# Editing a minibinder against a bacterial acylphosphatase

Target, a bacterial acylphosphatase: MPTRFEVSGLVQGVGYRYYVYRQAARLGVCGYVRNQPDGSVEVVAEGTPDALRELEDLLRRGPAHAQVIRVVRCPIEAVSVGADFRIEV

Starting minibinder, 92 residues: DIFELLEKLMSKKELERLKELIEKKANGEASDEELEEMFYGFQDVAVDARKMSKEEREKVIEFIIEEVKSGNYSKENKGQYKEMEEFIKELR

Here is the predicted structure of the unmutated complex.
């Protein structure tokens, strides 16, 4: 079951989406990341519980120039995310 | 010109910061941290350029590649920036 993370802070325009893409690929996590109109970043991810736990920690850290204020985790309805991880626009 | 295209992809505040970083790089005044900030900002712009027409996207991507190529990155981060440059080239 995929998990949705909503990331708030100074997280757009700082390479956050590419950062997430790289981490997800390394962890074998499928899903997507995208910017939201309110300035937040949405991450939808599916993987092993250990991979998702590690991903959440990485989301809270962010790349060097991001300022992550909050990461909110919520489950979403079962949706196929496919076999890869993508940056959505 | 190129900054008119960039205005379609980012806020005014983000664009003014990016212009500042580009100028600091050109003057040799950018810190390693500022070069990294500039590069990550360009990464976001390159991703968002996929929303544009092919002609506009190619102009934006080519500009970004040229600015990234002229950066003087630390030895520790050189491989990471090369990997990011290759990702940006794939977005053309």
């Amino acid at each position: 079951m995929p998990t949705r993370f909503e990331v708030s802070g100074l997280v757009q325009g700082v390479g956050y989406r590419y950062y997430v893409y790289r981490q997800a690929a390394r962890l074998g996590v499928c899903g997507y990341v995208r910017n939201q109109p309110d300035g937040s970043v949405e991450v939808v991810a599916e993987g092993t519980p250990d991979a998702l736990r590690e991903l959440e920690d990485l989301l809270r850290r962010g790349p060097a120039h991001a300022q992550v204020i909050r990461v909110v985790r919520c489950p979403i309805e079962a949706v196929s995310v496919g076999a890869d991880f993508r940056i959505e626009v | 010109d190129i900054f008119e295209l960039l205005e379609k992809l980012m806020s005014k505040k983000e664009l003014e910061r990016l212009k500042e970083l580009i100028e600091k790089k050109a003057n040799g005044e950018a810190s390693d941290e500022e070069l990294e900030e500039m590069f990550y900002g360009f990464q976001d712009v390159a991703v968002d350029a996929r929303k544009m027409s092919k002609e506009e996207r190619e102009k934006v991507i080519e500009f970004i590649i040229e600015e990234v190529k002229s950066g003087n990155y630390s030895k520790e981060n050189k491989g990471q920036y090369k990997e990011m440059e290759e990702f940006i080239k794939e977005l053309r």

The site on the target comprised a loop from Gln12 to Gly15, the following helix bearing Arg17, Tyr18, Tyr21 and Arg22, a second loop carrying His65, and the chain's end around Ile87 and Val89. The starting binder laid helix 3 across this surface, while helix 5 met the target's helix. All structures and binding labels here come from computation, not measurement.

## E83R/M84L

The first variant, E83R/M84L, was predicted to weaken binding relative to the starting design. In helix 5, binder Glu83 had formed a salt bridge with target Arg22, and binder Met84 had rested against target Tyr18. The variant could not be placed reliably on the target. Charge repulsion at Arg22 is a plausible cause, though the two edits were not separated.

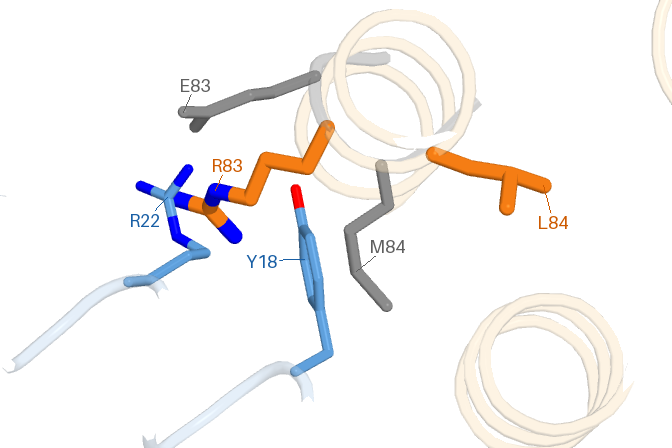
E83R/M84L beside target Tyr18 and Arg22, with old side chains in gray, new ones in orange and target residues in blue. These views use one predicted model apiece and draw its polar contacts as dashes; only those that persist from model to model count as bonds in the text.

## E14Q/V47A

E14Q/V47A left predicted affinity essentially unchanged. Binder position 14, in helix 2, only grazed target Gln12 and Gly13 with either side chain. In helix 3, binder Val47 had sat against target Arg17 and Ile87, whereas alanine just brushed them and Val89. A new contact between binder Tyr40 and target Pro63 may have offset that. The starting design remained the current lead.

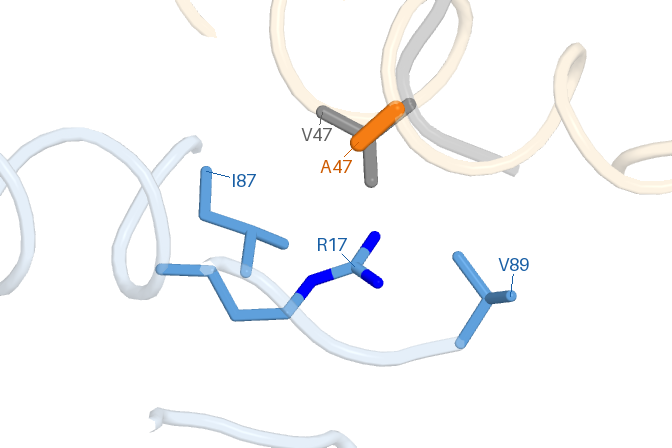
V47A with target Arg17, Ile87 and Val89.

## E37F/M52L

E37F/M52L brought a predicted gain and became the current lead. Binder Glu37, in helix 3, had touched target His65 and made a backbone hydrogen bond to it. Phenylalanine kept the contact without that bond, and neighbouring binder Glu36 gained a hydrogen bond to His65. An aromatic ring can lie favorably against histidine, which may have helped. Binder loop position 52 had no lasting target contact with either residue.

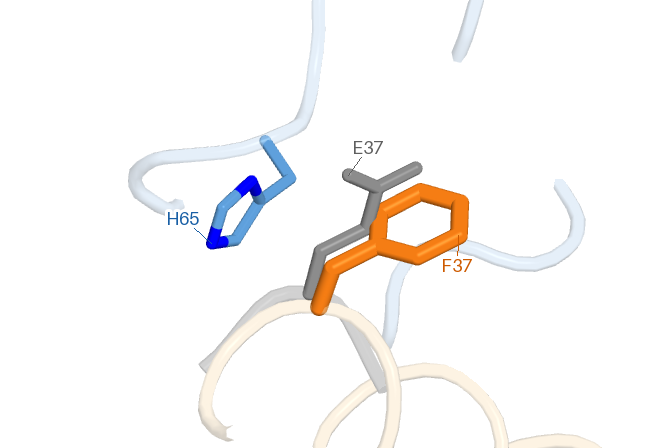
E37F next to target His65.

## Y40L/G41N

With Y40L/G41N, both in helix 3, predicted affinity was higher, and the pair was carried forward. Binder Tyr40 had lain against target Val14, Gly15 and His65. Leucine met target Val14, Ala64 and His65, with a backbone-to-backbone hydrogen bond to Gly15. Binder Gly41 had scarcely reached target Gly13, but asparagine hydrogen-bonded to its backbone. Glycine leaves a loop's backbone accessible to such an amide, although either edit could have supplied the gain.

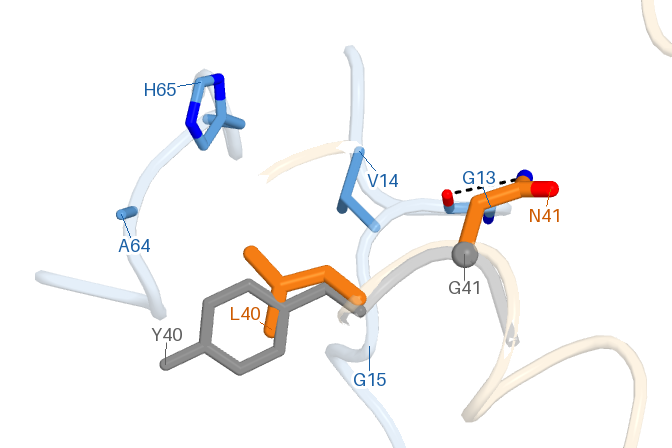
Y40L/G41N with target Gly13, Val14, Gly15, Ala64 and His65.

## G71A/F87L

G71A/F87L was predicted to stabilize the complex and became the current lead. Binder loop position 71 stayed clear of the target. In helix 5, binder Phe87 had contacted target Tyr18, Tyr21 and Ile87, while leucine kept only Tyr18.

Elsewhere, binder Phe37 reached target Val14 and binder Leu91 reached target Tyr18. Binder Gln43 and Met84 lost touch with Tyr18, and Gln43 also left target Gly15. The smaller side chain may have let the helices settle differently, but these exchanges offered no clear explanation.

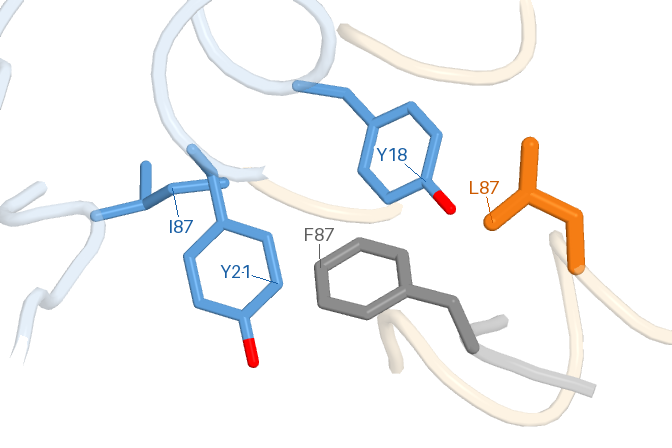
F87L with target Tyr18, Tyr21 and Ile87.

## E36T/D44Q

E36T/D44Q produced a large predicted loss, with no dependable bound arrangement, and was dropped. Binder Glu36 had hydrogen-bonded to target His65. Binder Asp44, midway along helix 3, had hydrogen-bonded to the backbone of target Gly13, Val14 and Gly15 and formed a salt bridge with target Arg17.

A loop's backbone NH groups beside an arginine make a natural site for an anion. Glutamine is neutral and longer than aspartate, so it probably fitted poorly, though the shorter side chain at 36 may also have mattered.

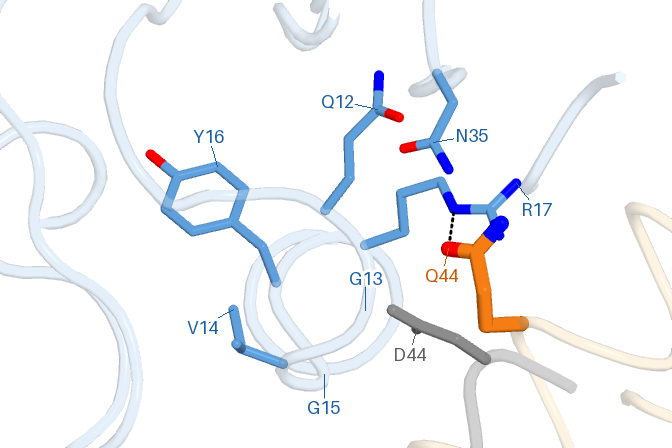
D44Q beside the target stretch from Gln12 to Arg17, and Asn35.

## F37E

On its own, the reversion F37E was predicted to weaken binding sharply. Binder Phe37 had covered target Val14 and His65, whereas glutamate made only glancing contact with His65. This isolated position 37 and suggested that, in the current lead, a large nonpolar side chain suited the patch much better than a charged one. Phenylalanine stayed.

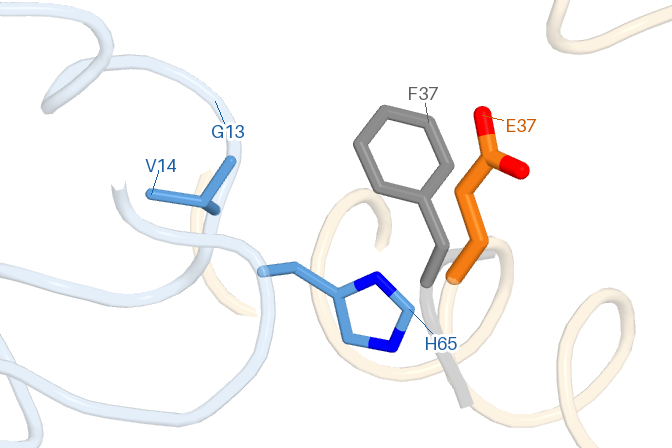
F37E with target Gly13, Val14 and His65.

## D44Y

Predicted affinity was far lower for D44Y, which was set aside. No credible complex emerged once binder Asp44 was gone from the target's Gly13–Gly15 loop and Arg17. Tyrosine lacks the negative charge and is much bulkier, so lost pairing and crowding were both likely. Here the result could be assigned to position 44 alone.

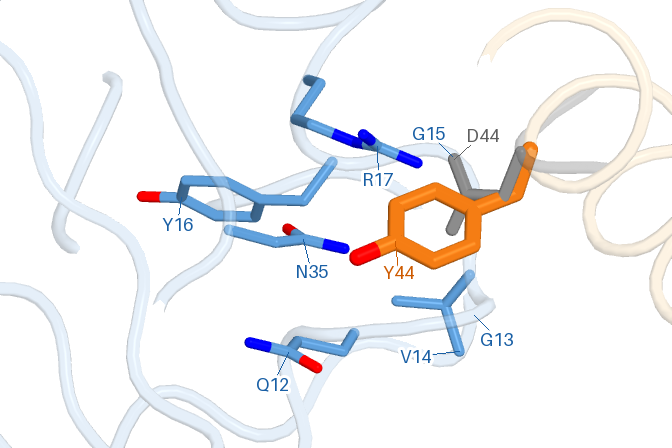
D44Y, laid onto the earlier design's pose, beside target Gln12 to Arg17 and Asn35.

## D48S/L87G

D48S/L87G was predicted to destabilize the complex severely and was not kept. Binder Asp48, in helix 3, had formed a salt bridge with target Arg17, and binder Leu87 had leaned on target Tyr18. The variant's position on the target was uncertain. Serine gave up the charge, while glycine removed a nonpolar side chain and tends to loosen helices, so the cause could not be pinned on either.

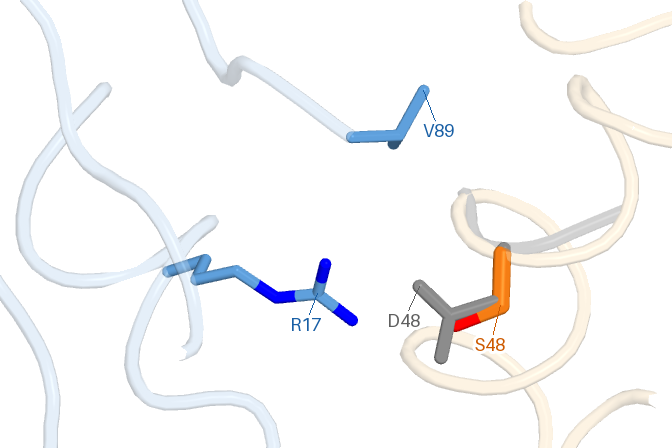
D48S, laid onto the earlier design's pose, with target Arg17 and Val89.

## R50Q

The single edit R50Q was predicted to strengthen binding and joined the current lead. Binder Arg50, in helix 3, had rested against target Val89, which glutamine hardly reached. Binder Leu40 gained contact with target Ala64, binder Glu86 formed a salt bridge with target Arg22, and binder Glu90 met target Tyr21, while binder Leu91 left target Tyr18. The benefit therefore seemed indirect, perhaps from a small repositioning or from less positive charge facing an arginine-bearing site.

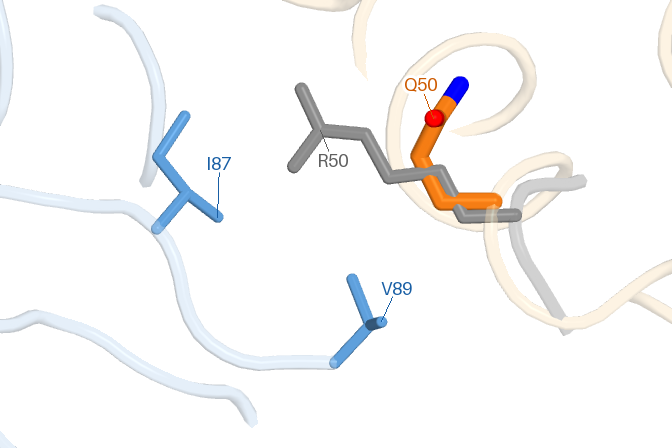
R50Q near target Ile87 and Val89.

## D44V/K51N

A large predicted loss followed D44V/K51N, and the current lead stood. Binder Lys51, at the end of helix 3, had contacted target Val89, but the variant had no trustworthy placement to compare. Valine at binder position 44 can neither accept side-chain hydrogen bonds from the target loop nor pair with target Arg17. Given D44Y, it was the likelier cause.

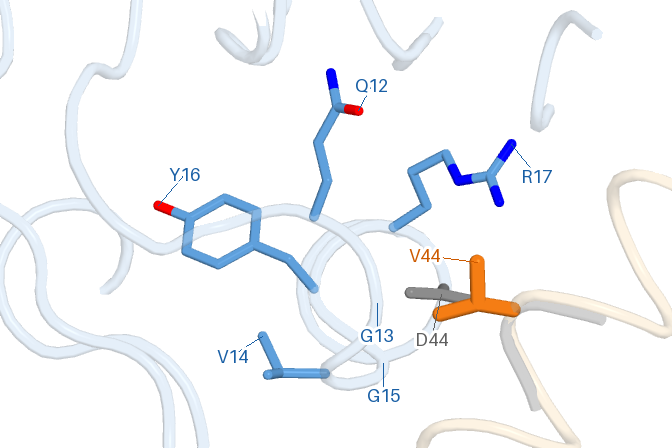
D44V, laid onto the earlier design's pose, beside target Gln12 to Arg17.

## D44V/D48A

For D44V/D48A, predicted affinity was much lower, and neither edit was retained. Together they removed the binder aspartates that had paired with target Arg17, and no convincing bound structure remained. Because position 44 changed too, the variant said little about alanine at 48.

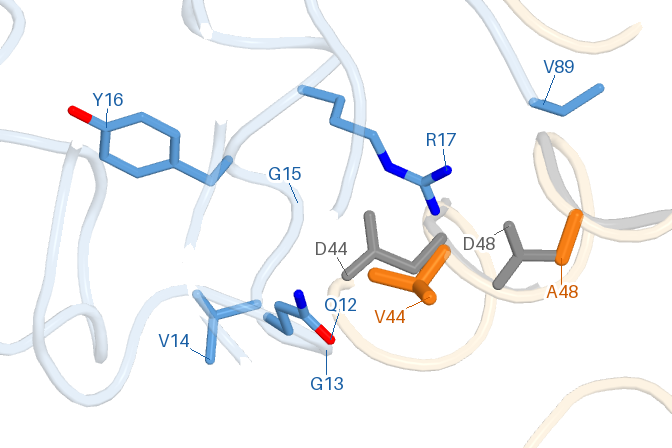
D44V/D48A, laid onto the earlier design's pose, with target Gln12 to Arg17 and Val89.

## L40K/K51E

L40K/K51E was predicted to destabilize the complex, leaving the current lead in place. Binder Lys40 still touched target Val14 but lacked leucine's contacts with Ala64 and His65 and its backbone hydrogen bond to Gly15. Binder Glu51 met target Val89 as lysine had, and the salt bridge to target Arg22 passed from binder Glu86 to Glu83. The thinner contact at 40 suggested that a charged side chain suited this largely nonpolar spot poorly.

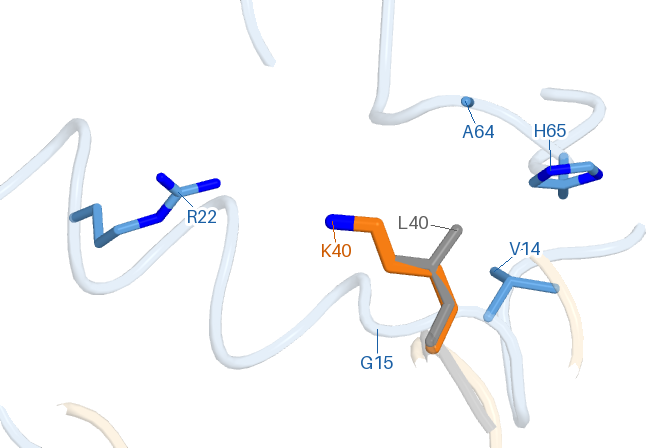
L40K with target Val14, Gly15, Arg22, Ala64 and His65.

## D44P/L87M

D44P/L87M was predicted to weaken binding greatly and was discarded. The variant could not be docked with any certainty. Proline removed binder Asp44's carboxylate from the target loop and Arg17, and could also have kinked helix 3. That probably outweighed the milder exchange of binder Leu87 for methionine beside target Tyr18.

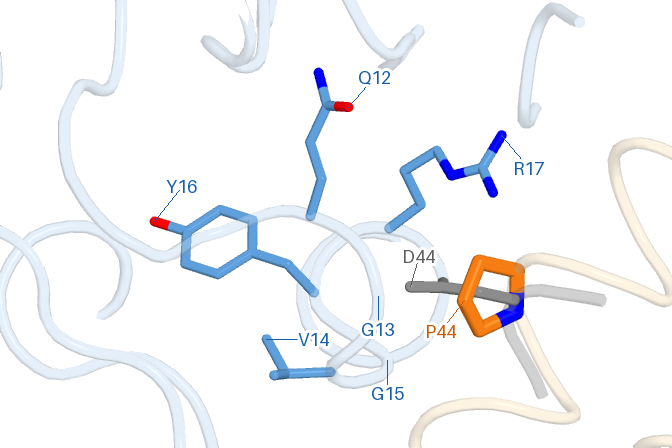
D44P, laid onto the earlier design's pose, beside target Gln12 to Arg17.

## D48A/K51N

D48A/K51N gave a predicted gain and became the current lead. Binder Ala48 gave up the salt bridge to target Arg17 and nestled against target Ile87. Binder Asn51 kept the contact with target Val89 and added a hydrogen bond to the Ile87 backbone.

The binder also shifted on the target. Its Leu9 made a backbone hydrogen bond to target Arg17, and its Glu14 met target Gln12 and hydrogen-bonded to the Gly13 backbone. Binder Asp44 left Gly13, and binder Leu40 left target Ala64. Shorter side chains may have allowed this new seating. Each edit had earlier accompanied D44V, which pointed to valine as the cause of those predicted losses.

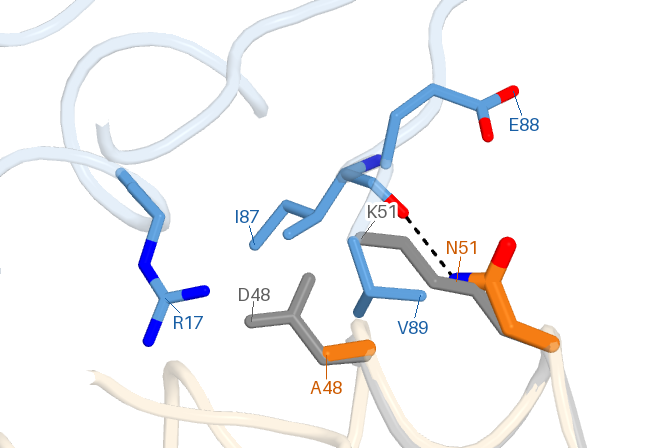
K51N/D48A, with the old binder laid onto the new pose, beside target Arg17, Ile87, Glu88 and Val89.

## M10Y/L40E

Predicted affinity fell steeply with M10Y/L40E, so the current lead was unchanged. Binder Met10, in a loop, had only skimmed target Arg17 and Asn35, while binder Leu40 had sat against target Val14 and His65. The variant had no well-defined binding position. A charge at 40 may have been unfavorable, as with lysine, but crowding by tyrosine was also possible.

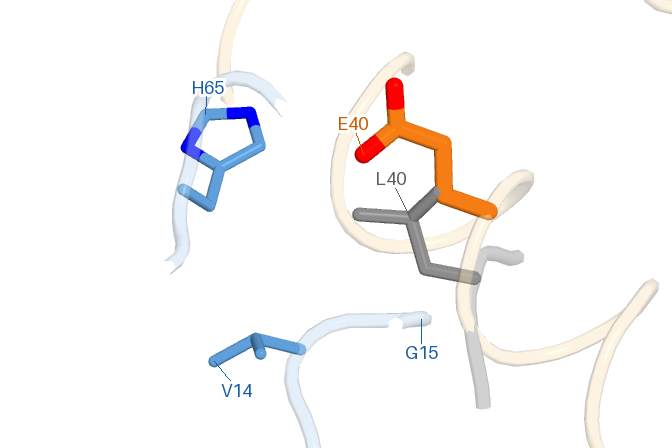
L40E with target Val14, Gly15 and His65.

## E33L/A48L

E33L/A48L was predicted to destabilize the complex markedly and was not adopted. Binder position 33, in helix 3, remained at the fringe of target His65. Binder Leu48 extended alanine's contact with target Ile87 to Glu88 and Val89, and binder Leu40 met target Gly15. However, binder Leu9 lost its bond to target Arg17, and binder Glu14 lost its hold on target Gln12 and Gly13. The extra bulk at 48 may have pushed the binder out of its new seating.

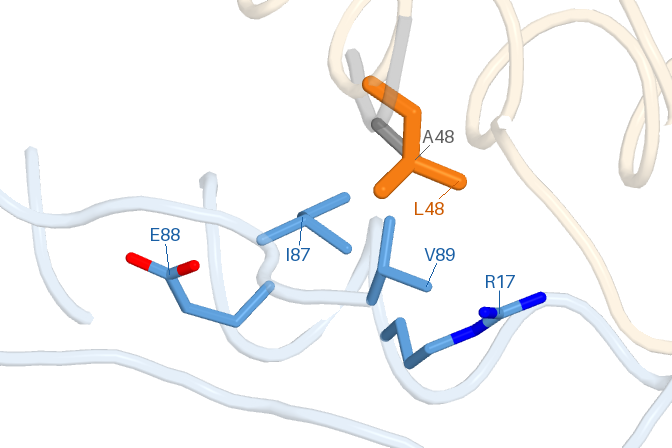
A48L with target Arg17, Ile87, Glu88 and Val89.

## I61L

I61L was predicted to strengthen binding and was carried forward. Binder position 61, in helix 4, had no persistent target contact with either side chain, so the contacts did not explain the gain. Leucine favors helices more than isoleucine does and may have steadied the fold.

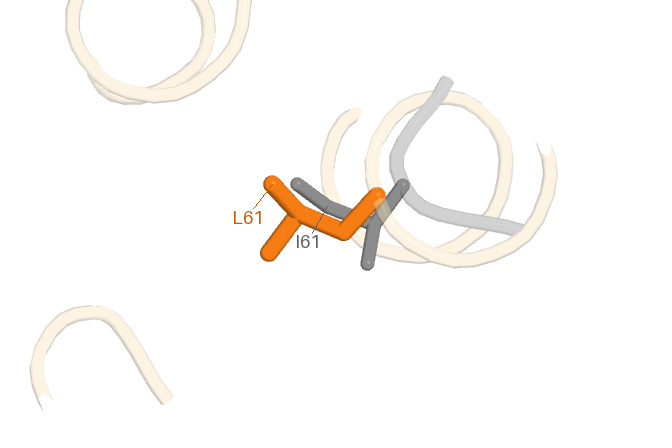
I61L, with no target residue close enough to be drawn.

## E14K/D44V

E14K/D44V resulted in a large predicted loss and was rejected. In the current lead, binder Glu14 contacted target Gln12 and hydrogen-bonded to target Asn35 and the Gly13 backbone. Binder Asp44 lay against target Gly15 and hydrogen-bonded to the Tyr18 backbone. Both formed salt bridges with target Arg17. Reversing one charge and removing the other probably left that arginine facing repulsion, and no reliable complex was found.

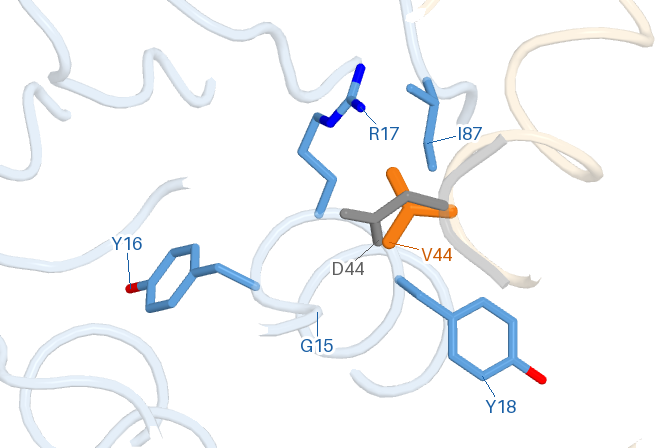
D44V, laid onto the earlier design's pose, with target Gly15, Tyr16, Arg17, Tyr18 and Ile87.

## The final design

The best design overall was the I61L variant, which carried E37F/Y40L/G41N/D48A/R50Q/K51N/M52L/I61L/G71A/F87L. Its predicted affinity was far higher than the starting design's, and its interface was modelled with confidence.

Final sequence: DIFELLEKLMSKKELERLKELIEKKANGEASDEELEFMFLNFQDVAVAAQNLSKEEREKVLEFIIEEVKSANYSKENKGQYKEMEELIKELR

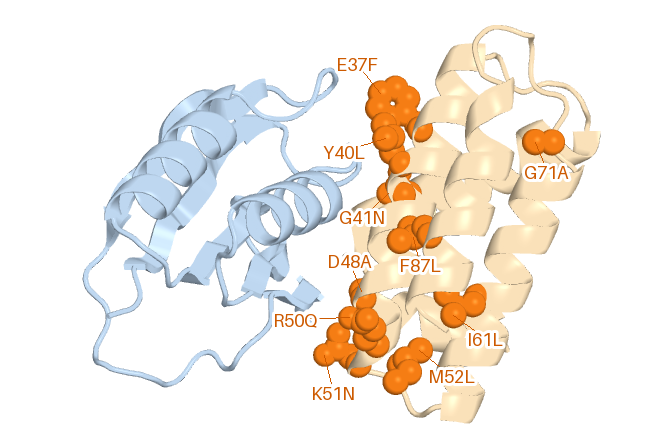
The whole final complex, with the target in pale blue, the binder in pale orange and side chains that differ from the start as orange spheres.

## What this target wants from a binder

Above all, the predictions favored aspartate at binder position 44, beside target Gly15 and Arg17. Every variant that replaced it showed a large predicted loss, though only tyrosine was tried alone. In the final pose, binder Glu14 also paired with Arg17, and binder Asn41 hydrogen-bonded to the target's Gly13 backbone.

Against target Val14 and His65, the predictions favored nonpolar side chains, namely binder Phe37 and Leu40, with Glu36 alongside to hydrogen-bond to the histidine. Near target Ile87 and Val89, they favored binder Ala48 together with Asn51, and glutamine over arginine at 50. Binder Gln43, Val47 and Leu87 covered target Tyr18, although a variant with alanine at 47 had been tolerated in the starting pose.

The predictions argued against losing the carboxylate at 44 or placing glutamate at 37. Less certainly, because these came from paired edits, they disfavored charge at 40, bulk at 48, glycine at 87, and positive side chains at 14 or 83 facing the target's arginines.